# Substitutions in a minibinder against a RelE-family toxin

The starting design was a helical, 63-residue minibinder modelled against a bacterial RelE-family toxin, part of a toxin-antitoxin system. All structures and binding outcomes here are computational estimates, and none has been measured.

Target sequence: MPRQPRNEFPGAFFHVMSRGDHKQPVFFDSTHYLKFIEFLSLTIEKYNWICHSYCLMNNHYHILIETPEPNLGLGMHQLNAGYANWFNTFNDKSGHVFQGRYKSVLVQENTHLLELSRYIILNPVEAGVVEKPEDWVWSSCRAMYGMSPSPHWLTTKWLLGCFGQSGQSEYKRFVALRQEGDRSEPDRGLTPH

Starting design: MTKEERFRVMLDAFFAMVNPPMPISEAKKGYDYLKKFGEEIGAKELVKELDEKYNEYLKEKLK

Predicted structure:
Amino acid sequence: MPRQPRNEFPGAFFHVMSRGDHKQPVFFDSTHYLKFIEFLSLTIEKYNWICHSYCLMNNHYHILIETPEPNLGLGMHQLNAGYANWFNTFNDKSGHVFQGRYKSVLVQENTHLLELSRYIILNPVEAGVVEKPEDWVWSSCRAMYGMSPSPHWLTTKWLLGCFGQSGQSEYKRFVALRQEGDRSEPDRGLTPH
Amino acid sequence: MTKEERFRVMLDAFFAMVNPPMPISEAKKGYDYLKKFGEEIGAKELVKELDEKYNEYLKEKLK
Repeated sequence: MPRQPRNEFPGAFFHVMSRGDHKQPVFFDSTHYLKFIEFLSLTIEKYNWICHSYCLMNNHYHILIETPEPNLGLGMHQLNAGYANWFNTFNDKSGHVFQGRYKSVLVQENTHLLELSRYIILNPVEAGVVEKPEDWVWSSCRAMYGMSPSPHWLTTKWLLGCFGQSGQSEYKRFVALRQEGDRSEPDRGLTPH
Repeated sequence: MTKEERFRVMLDAFFAMVNPPMPISEAKKGYDYLKKFGEEIGAKELVKELDEKYNEYLKEKLK
């Protein structure tokens, strides 16, 4: 399978997204979400990734990944191919599950990582499937808020450390301010400071 | 990762997620899959933990 360079270098941070072929659902129910989480954790362990944020929507997902080794493409191939093979076998389907190659954006400034994390967990609110981000269980939101244990494959301490001792409550406030104040312009379209 | 470690990942994710507004019908789908998975790999202690935690979840939902 051919691979194109994606500005991969040691320690890079990426916002990564994959979408269902023809925008079709890739997660039908809790079983599908759990299985993807299993494949994500396998990939994180195998490729020594650091996952800072995630959100699984019914027809796409977002992850914020730090790559200590320059291996984003290798890991993304394993993640998407592994899940797709399981998906097709489990659902008695064939053909492509994901549309083409994953999309990735190199995050060039660490100051943008908090805003990107907020953008990622607000996806279910922007899509209208929940009113509050913590009501969407298939994201890093609840772990970031201290409402659930953080899974071992998810790293919350780096982003929360930006807020000091009250990191979870300050992050929750940071997210809430975006919901109240700036709904007309998505974080994704900006690289603000 | 061993099959038991993979089961642990899914089990922990499941119970981190069923305490919120997830409908019982969705929780049952996850439970049924995990139960079958755990039985197929012979993870008897983890299946026992799954059953105990799921029964606790059902008791809380039905209060």

The binder rested on the target through its first two helices. Along helix 1, Val9, Met10, Ala13 and Phe14 covered the target helix running through Leu34, Ile37 and Ser41, while binder Arg6 formed a salt bridge with target Glu38. Binder Met17 and the following loop met target Val137 and Trp138. Helix 2 hydrogen-bonded to target Ser30 and Thr31 and placed its Tyr33 against target Trp86 and Phe90.

## 1. Val9Ala

Binder Val9, in helix 1, lay against target Ser41. Shortening it to alanine was predicted to diminish binding sharply, and the starting design was retained. The variant could not be placed reliably on the target, suggesting that valine's two methyl groups supplied important packing between the helices.

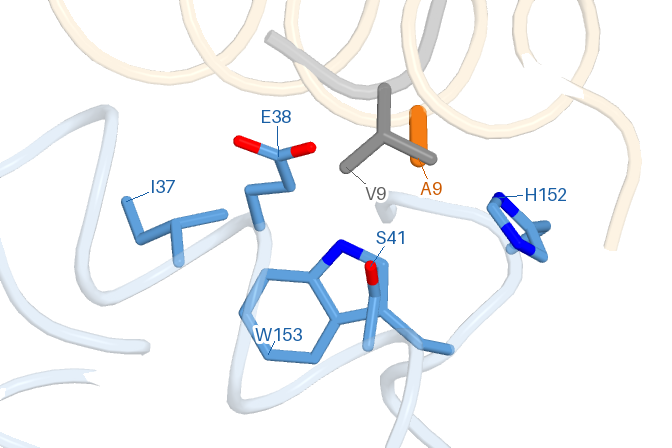
Binder Val9Ala, with the old side chain in gray, the new one in orange, and target residues including Ile37, Glu38 and Ser41 in blue. Only one of the repeated predictions is pictured each time, with dashes for its possible hydrogen bonds; only those that persist from model to model count as bonds in the text.

## 2. Met10Pro and Ala16Gln

In binder helix 1, Met10 contacted target Leu34, Lys35 and Glu38, while Ala16 only grazed target Arg142 and Ser148. Together the substitutions were predicted to boost binding, making this the best design so far.

Gln16 reached target Ser148 and Pro149. Pro10 kept target Leu34 and Glu38 but lost Lys35, and binder Arg6 and Tyr33 also lost contacts. Since proline usually strains a helix, the longer glutamine was the likelier source of the gain, although this variant alone could not separate them.

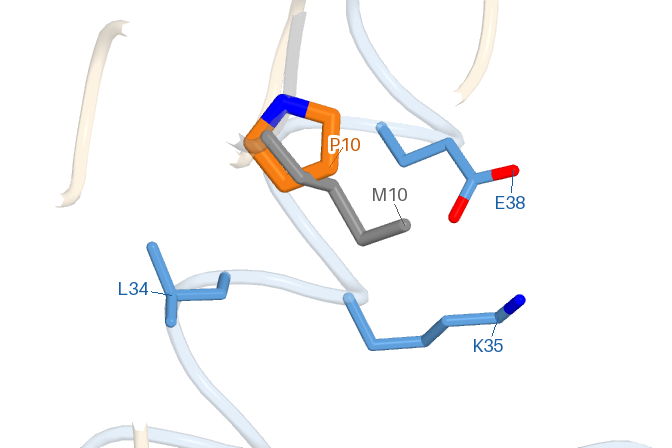
Binder Met10Pro beside target Leu34, Lys35 and Glu38.

## 3. Glu26Arg and Gly30Gln

In binder helix 2, Glu26 lay against target Asp29, and both Glu26 and Gly30 hydrogen-bonded to target Ser30. Replacing them was predicted to diminish binding greatly, so neither substitution was kept. No dependable bound arrangement emerged. Arginine may have disrupted the hydrogen bonding, or glutamine may have crowded the close approach that glycine allowed.

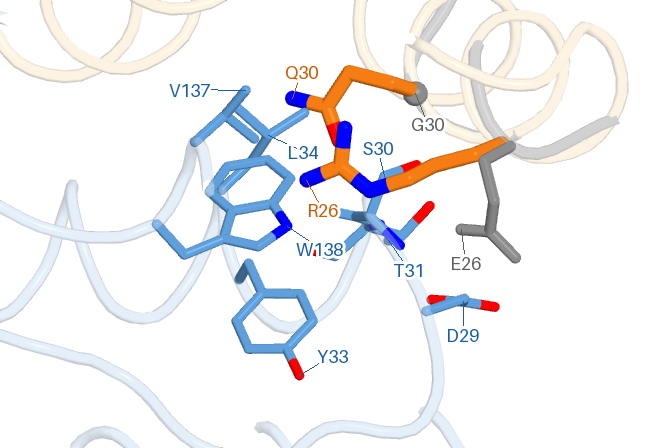
Binder Glu26Arg and Gly30Gln, overlaid on the earlier design's pose, near target Asp29, Ser30 and Thr31.

## 4. Pro10Met

Binder Pro10, which touched target Leu34 and Glu38, was returned to methionine. The reversal was predicted to boost binding and was carried forward.

Met10 regained target Lys35, binder Arg6 again packed against target Glu38, and binder Tyr33 recovered its hydrogen bond to target Trp86, although some contacts elsewhere lapsed. A longer side chain and a more regular helix probably both helped. The design now differed from the start only by Ala16Gln, which isolated that substitution as favorable.

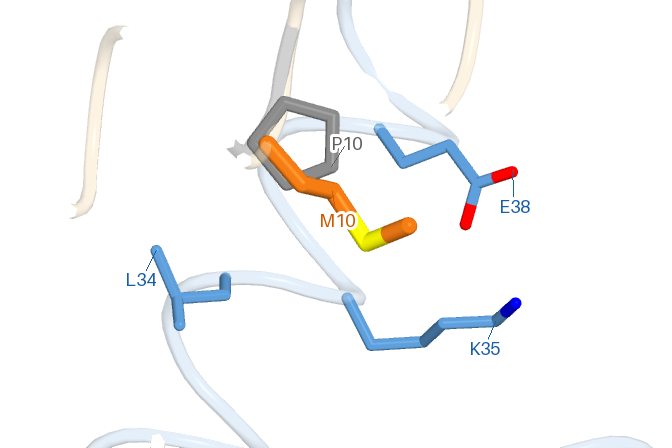
Binder Pro10Met with target Leu34, Lys35 and Glu38.

## 5. Gln16Ala and Glu26Lys

Binder Gln16 rested on target Ser148, and binder Glu26 engaged target Asp29 and Ser30. With alanine and lysine in their places, predicted binding diminished steeply, and the variant was dropped. Its position on the target was unresolved. Because only Lys26 distinguished it from the starting design, lysine was the likely cause, perhaps because its side chain cannot accept hydrogen bonds as glutamate's does.

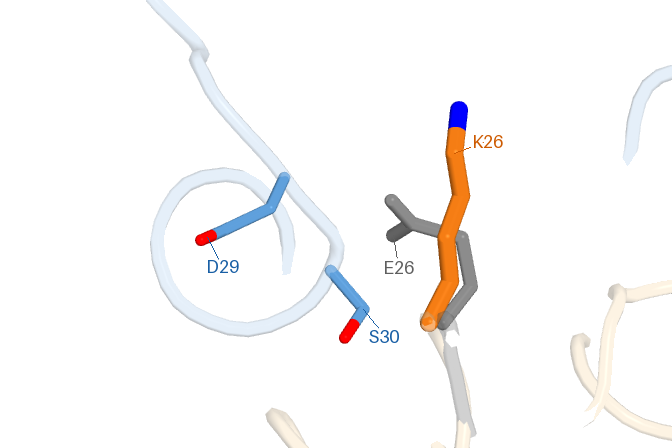
Binder Glu26Lys, superimposed on the earlier design's pose, beside target Asp29 and Ser30.

## 6. Met17Ala and Asn19Glu

Near the end of binder helix 1, Met17 contacted target Ser30, Val137 and Trp138, while Asn19 brushed target Arg142. This pair of substitutions was predicted to boost binding and gave the new best design so far.

Ala17 still touched target Val137 and Trp138, and Glu19 settled against target Arg142 as binder Pro20 lost that contact. Binder Met1 also gained a backbone hydrogen bond to target Glu45. A negative charge near arginine may have helped, though no salt bridge appeared, or the smaller alanine may have fitted more easily.

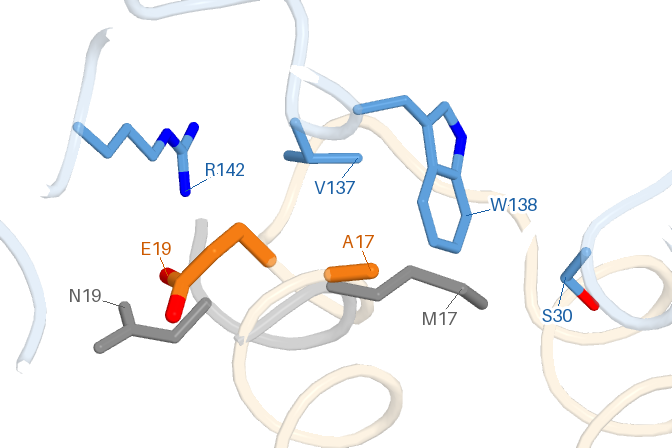
Binder Met17Ala and Asn19Glu among target Ser30, Val137, Trp138 and Arg142.

## 7. Arg6Trp, Phe14Tyr and Glu26Lys

On the binder, Arg6 paired with target Glu38, Phe14 covered target Leu34, and Glu26 hydrogen-bonded to target Ser30 beside the similarly charged Asp29. The three substitutions were predicted to diminish binding severely and were discarded.

The model offered no trustworthy placement. Lysine might seem a better neighbor for target Asp29, but any attraction apparently failed to offset the disruption, which could have come from any of the three sites.

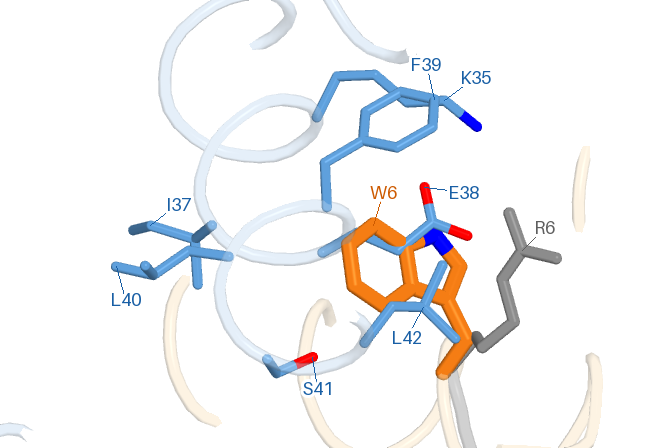
Binder Arg6Trp, laid onto the earlier design's pose, near target Lys35, Glu38 and Leu42.

## 8. Met1Lys, Arg6Asp and Ala17Leu

At the binder's N terminus, Met1 touched target Leu42 and Glu45. In its first helix, Arg6 bridged to target Glu38 and Ala17 met target Val137 and Trp138. Predicted binding was greatly diminished by this combination, leaving the best design so far unchanged.

New contacts could not be assigned with confidence. Asp6 probably repelled target Glu38, although branched Leu17 or charged Lys1 might also have fitted poorly.

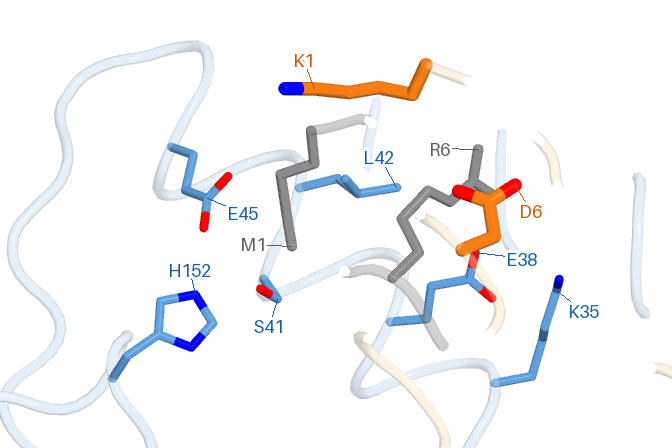
Binder Arg6Asp and Met1Lys with target Lys35, Glu38, Leu42 and Glu45.

## 9. Lys44Thr

Binder Lys44, in helix 3, had no consistent contact with the target. Threonine left predicted binding essentially unchanged and was not adopted. It made no lasting contact either, as would be expected outside the interface.

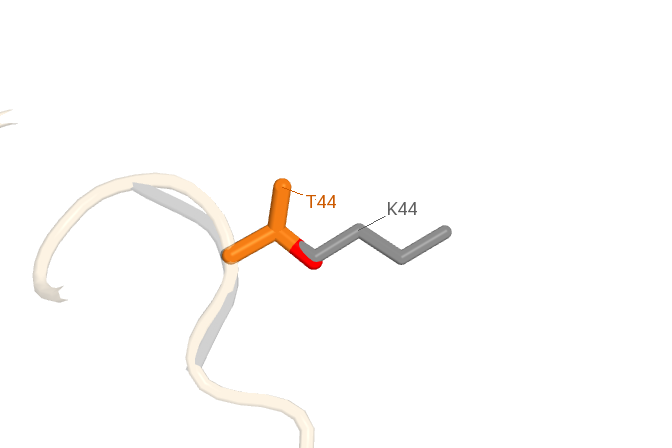
Binder Lys44Thr, with no target residue near enough to be drawn.

## 10. Tyr33Arg and Phe37Glu

In binder helix 2, Tyr33 nestled among target Thr31, Lys35, Trp86 and Phe90, hydrogen-bonding to Lys35 and Trp86. Binder Phe37 skimmed target Lys35 and Glu38. Exchanging both rings for charged groups was predicted to diminish binding, and the variant was set aside.

Glu37 gained a salt bridge to target Lys35, but Arg33 held only target Thr31 and Phe90, and binder Glu26 lost contacts at target Asp29 and Ser30. The new ion pair seemingly could not repay those losses.

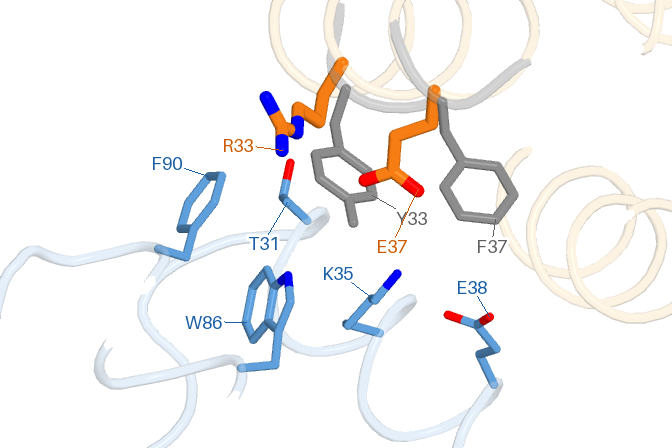
Binder Tyr33Arg and Phe37Glu facing target Thr31, Lys35, Glu38, Trp86 and Phe90.

## 11. Ala13Thr and Glu26Arg

Binder Ala13, in helix 1, touched target Ile37, while binder Glu26 lay against target Asp29 and Ser30. The variant was predicted to diminish binding markedly and went no further. It had no well-defined position on the target, like each earlier variant with a positive residue at binder position 26. That pattern cast suspicion on arginine without clearing threonine.

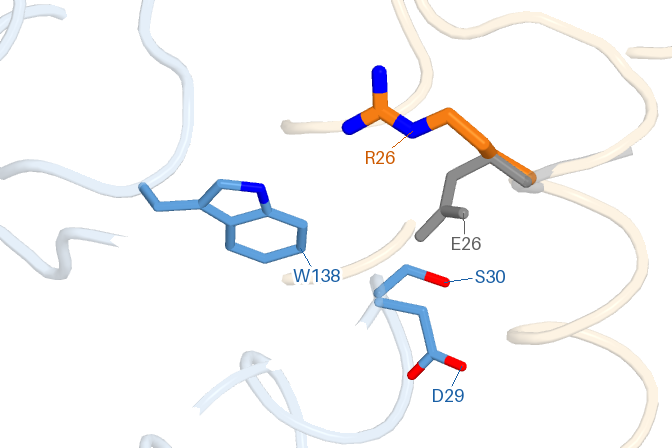
Binder Glu26Arg, overlaid on the earlier design's pose, with target Asp29, Ser30 and Trp138.

## 12. Arg6Trp, Phe14Ser and Met22Val

Binder Arg6 paired with target Glu38, binder Phe14 rested on target Leu34, and Met22 in the binder's loop lightly touched target Trp138. Changing all three diminished predicted binding by a wide margin, so none was retained. No reliable complex was obtained. Removing a salt bridge and a hydrophobic ring together was a plausible cause, but the separate effects remained unknown.

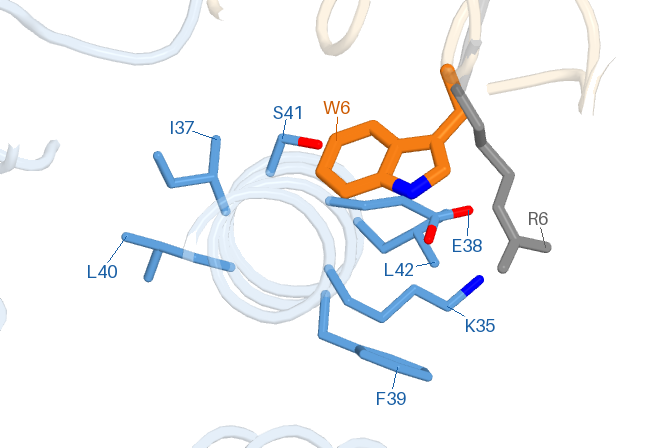
Binder Arg6Trp, placed on the earlier design's pose, beside target Glu38, Ser41 and Leu42.

## 13. Ala13Val

Binder Ala13, facing target Ile37, was enlarged to valine. Predicted binding stayed about level, and alanine remained. Val13 reached target Leu34 and Trp138 as well as Ile37, but binder Val9 lost its own contact with target Ile37. The extra bulk may have redistributed the packing without improving it.

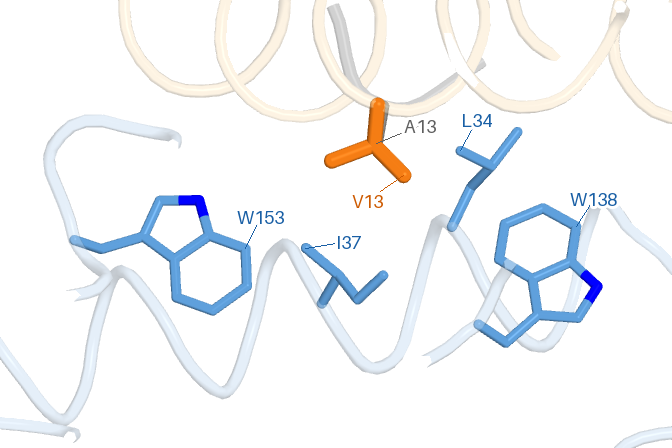
Binder Ala13Val amid target Leu34, Ile37, Trp138 and Trp153.

## 14. Gln16Glu

Binder Gln16 touched target Ser148 and hydrogen-bonded to the backbone of target Pro149. Glutamate made little difference to predicted binding, so glutamine stayed. Glu16 lay against both target residues without that hydrogen bond, suggesting that reach mattered more here than the amide group.

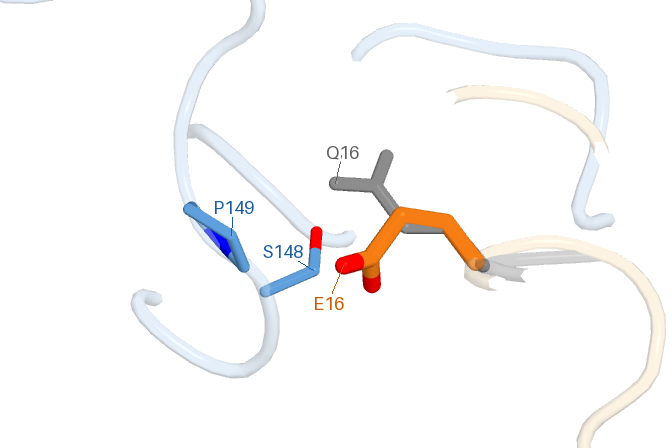
Binder Gln16Glu next to target Ser148 and Pro149.

## 15. Val18Met, Pro20Gly and Tyr33Phe

Binder Val18 in helix 1 and Pro20 in the following loop had no persistent target contacts. Binder Tyr33 sat among target Thr31, Lys35, Trp86 and Phe90. The three substitutions were predicted to boost binding, and all entered the best design so far.

Phe33 kept target Thr31, Trp86 and Phe90 while giving up tyrosine's hydrogen bonds. Met18 made no regular contact, Gly20 just reached target Val137 and Arg142, and binder Met1 lost its backbone hydrogen bond. These contacts did not explain the gain, though they suggested that the tyrosine hydroxyl was dispensable.

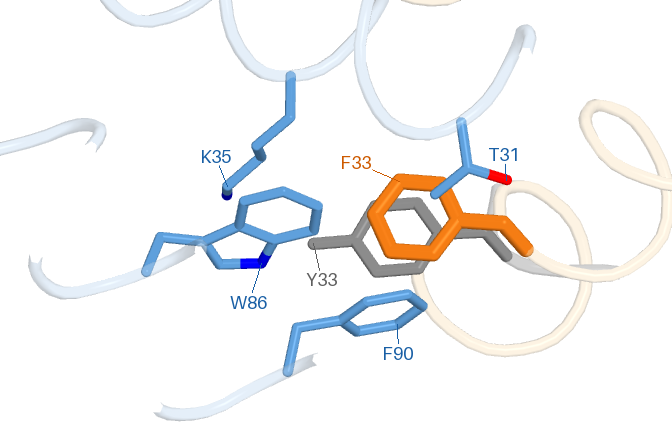
Binder Tyr33Phe with target Thr31, Lys35, Trp86 and Phe90.

## 16. Pro21Phe and Glu26Ser

In the binder's loop, Pro21 leaned on target Asp135, while binder Glu26 touched target Asp29 and hydrogen-bonded to Ser30. This pair of substitutions was predicted to diminish binding strongly and was not kept.

Phe21 only grazed target Asp135 and Val137. Ser26 preserved the hydrogen bond from its own backbone to target Ser30 but lost glutamate's other contacts. Binder Val9 and Phe33 also parted from target Ile37 and Trp86, respectively. Serine was probably too short, and removing proline may have loosened the loop.

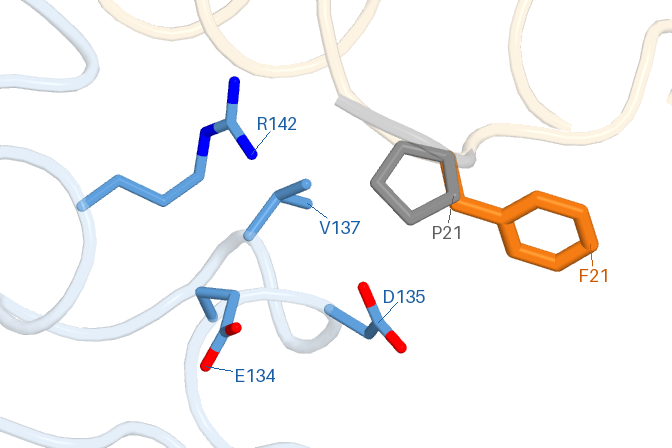
Binder Pro21Phe near target Glu134, Asp135, Val137 and Arg142.

## The final design

The best design overall was variant 15, which carried Ala16Gln, Met17Ala, Val18Met, Asn19Glu, Pro20Gly and Tyr33Phe. Together these were predicted to boost binding greatly over the start, with a confidently modelled interface.

Final sequence: MTKEERFRVMLDAFFQAMEGPMPISEAKKGYDFLKKFGEEIGAKELVKELDEKYNEYLKEKLK

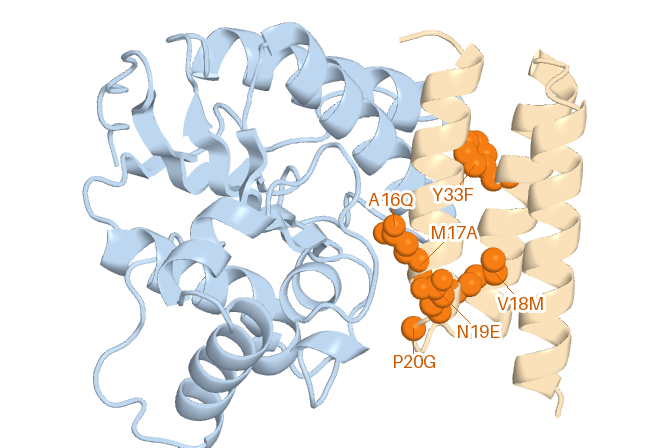
The final complex, with the target in pale blue, the binder in pale orange, and side chains that differ from the start as orange spheres.

## What this target wants from a binder

The predictions favor a hydrophobic face on binder helix 1, with Val9, Met10, Phe14 and alanine or valine at position 13, covering the target helix around Leu34 and Ile37. Binder Arg6 adds a salt bridge to target Glu38. Farther along the binder, they favor glutamine or glutamate at position 16 to reach target Ser148 and Pro149. Small Ala17 and acidic Glu19 were favored as a pair, facing target Trp138 and Arg142, respectively.

On binder helix 2, the predictions favor Glu26 and Gly30 at target Ser30, and an aromatic ring at position 33 against target Trp86 and Phe90. Phenylalanine served there, although its gain came together with binder Met18 and Gly20.

The predictions argue against shrinking binder Val9 or placing proline at position 10. Every variant that replaced binder Arg6 or Glu26 also fared far worse, though each carried other substitutions. In particular, a positive charge at binder position 26 was never favored, despite the nearby target Asp29.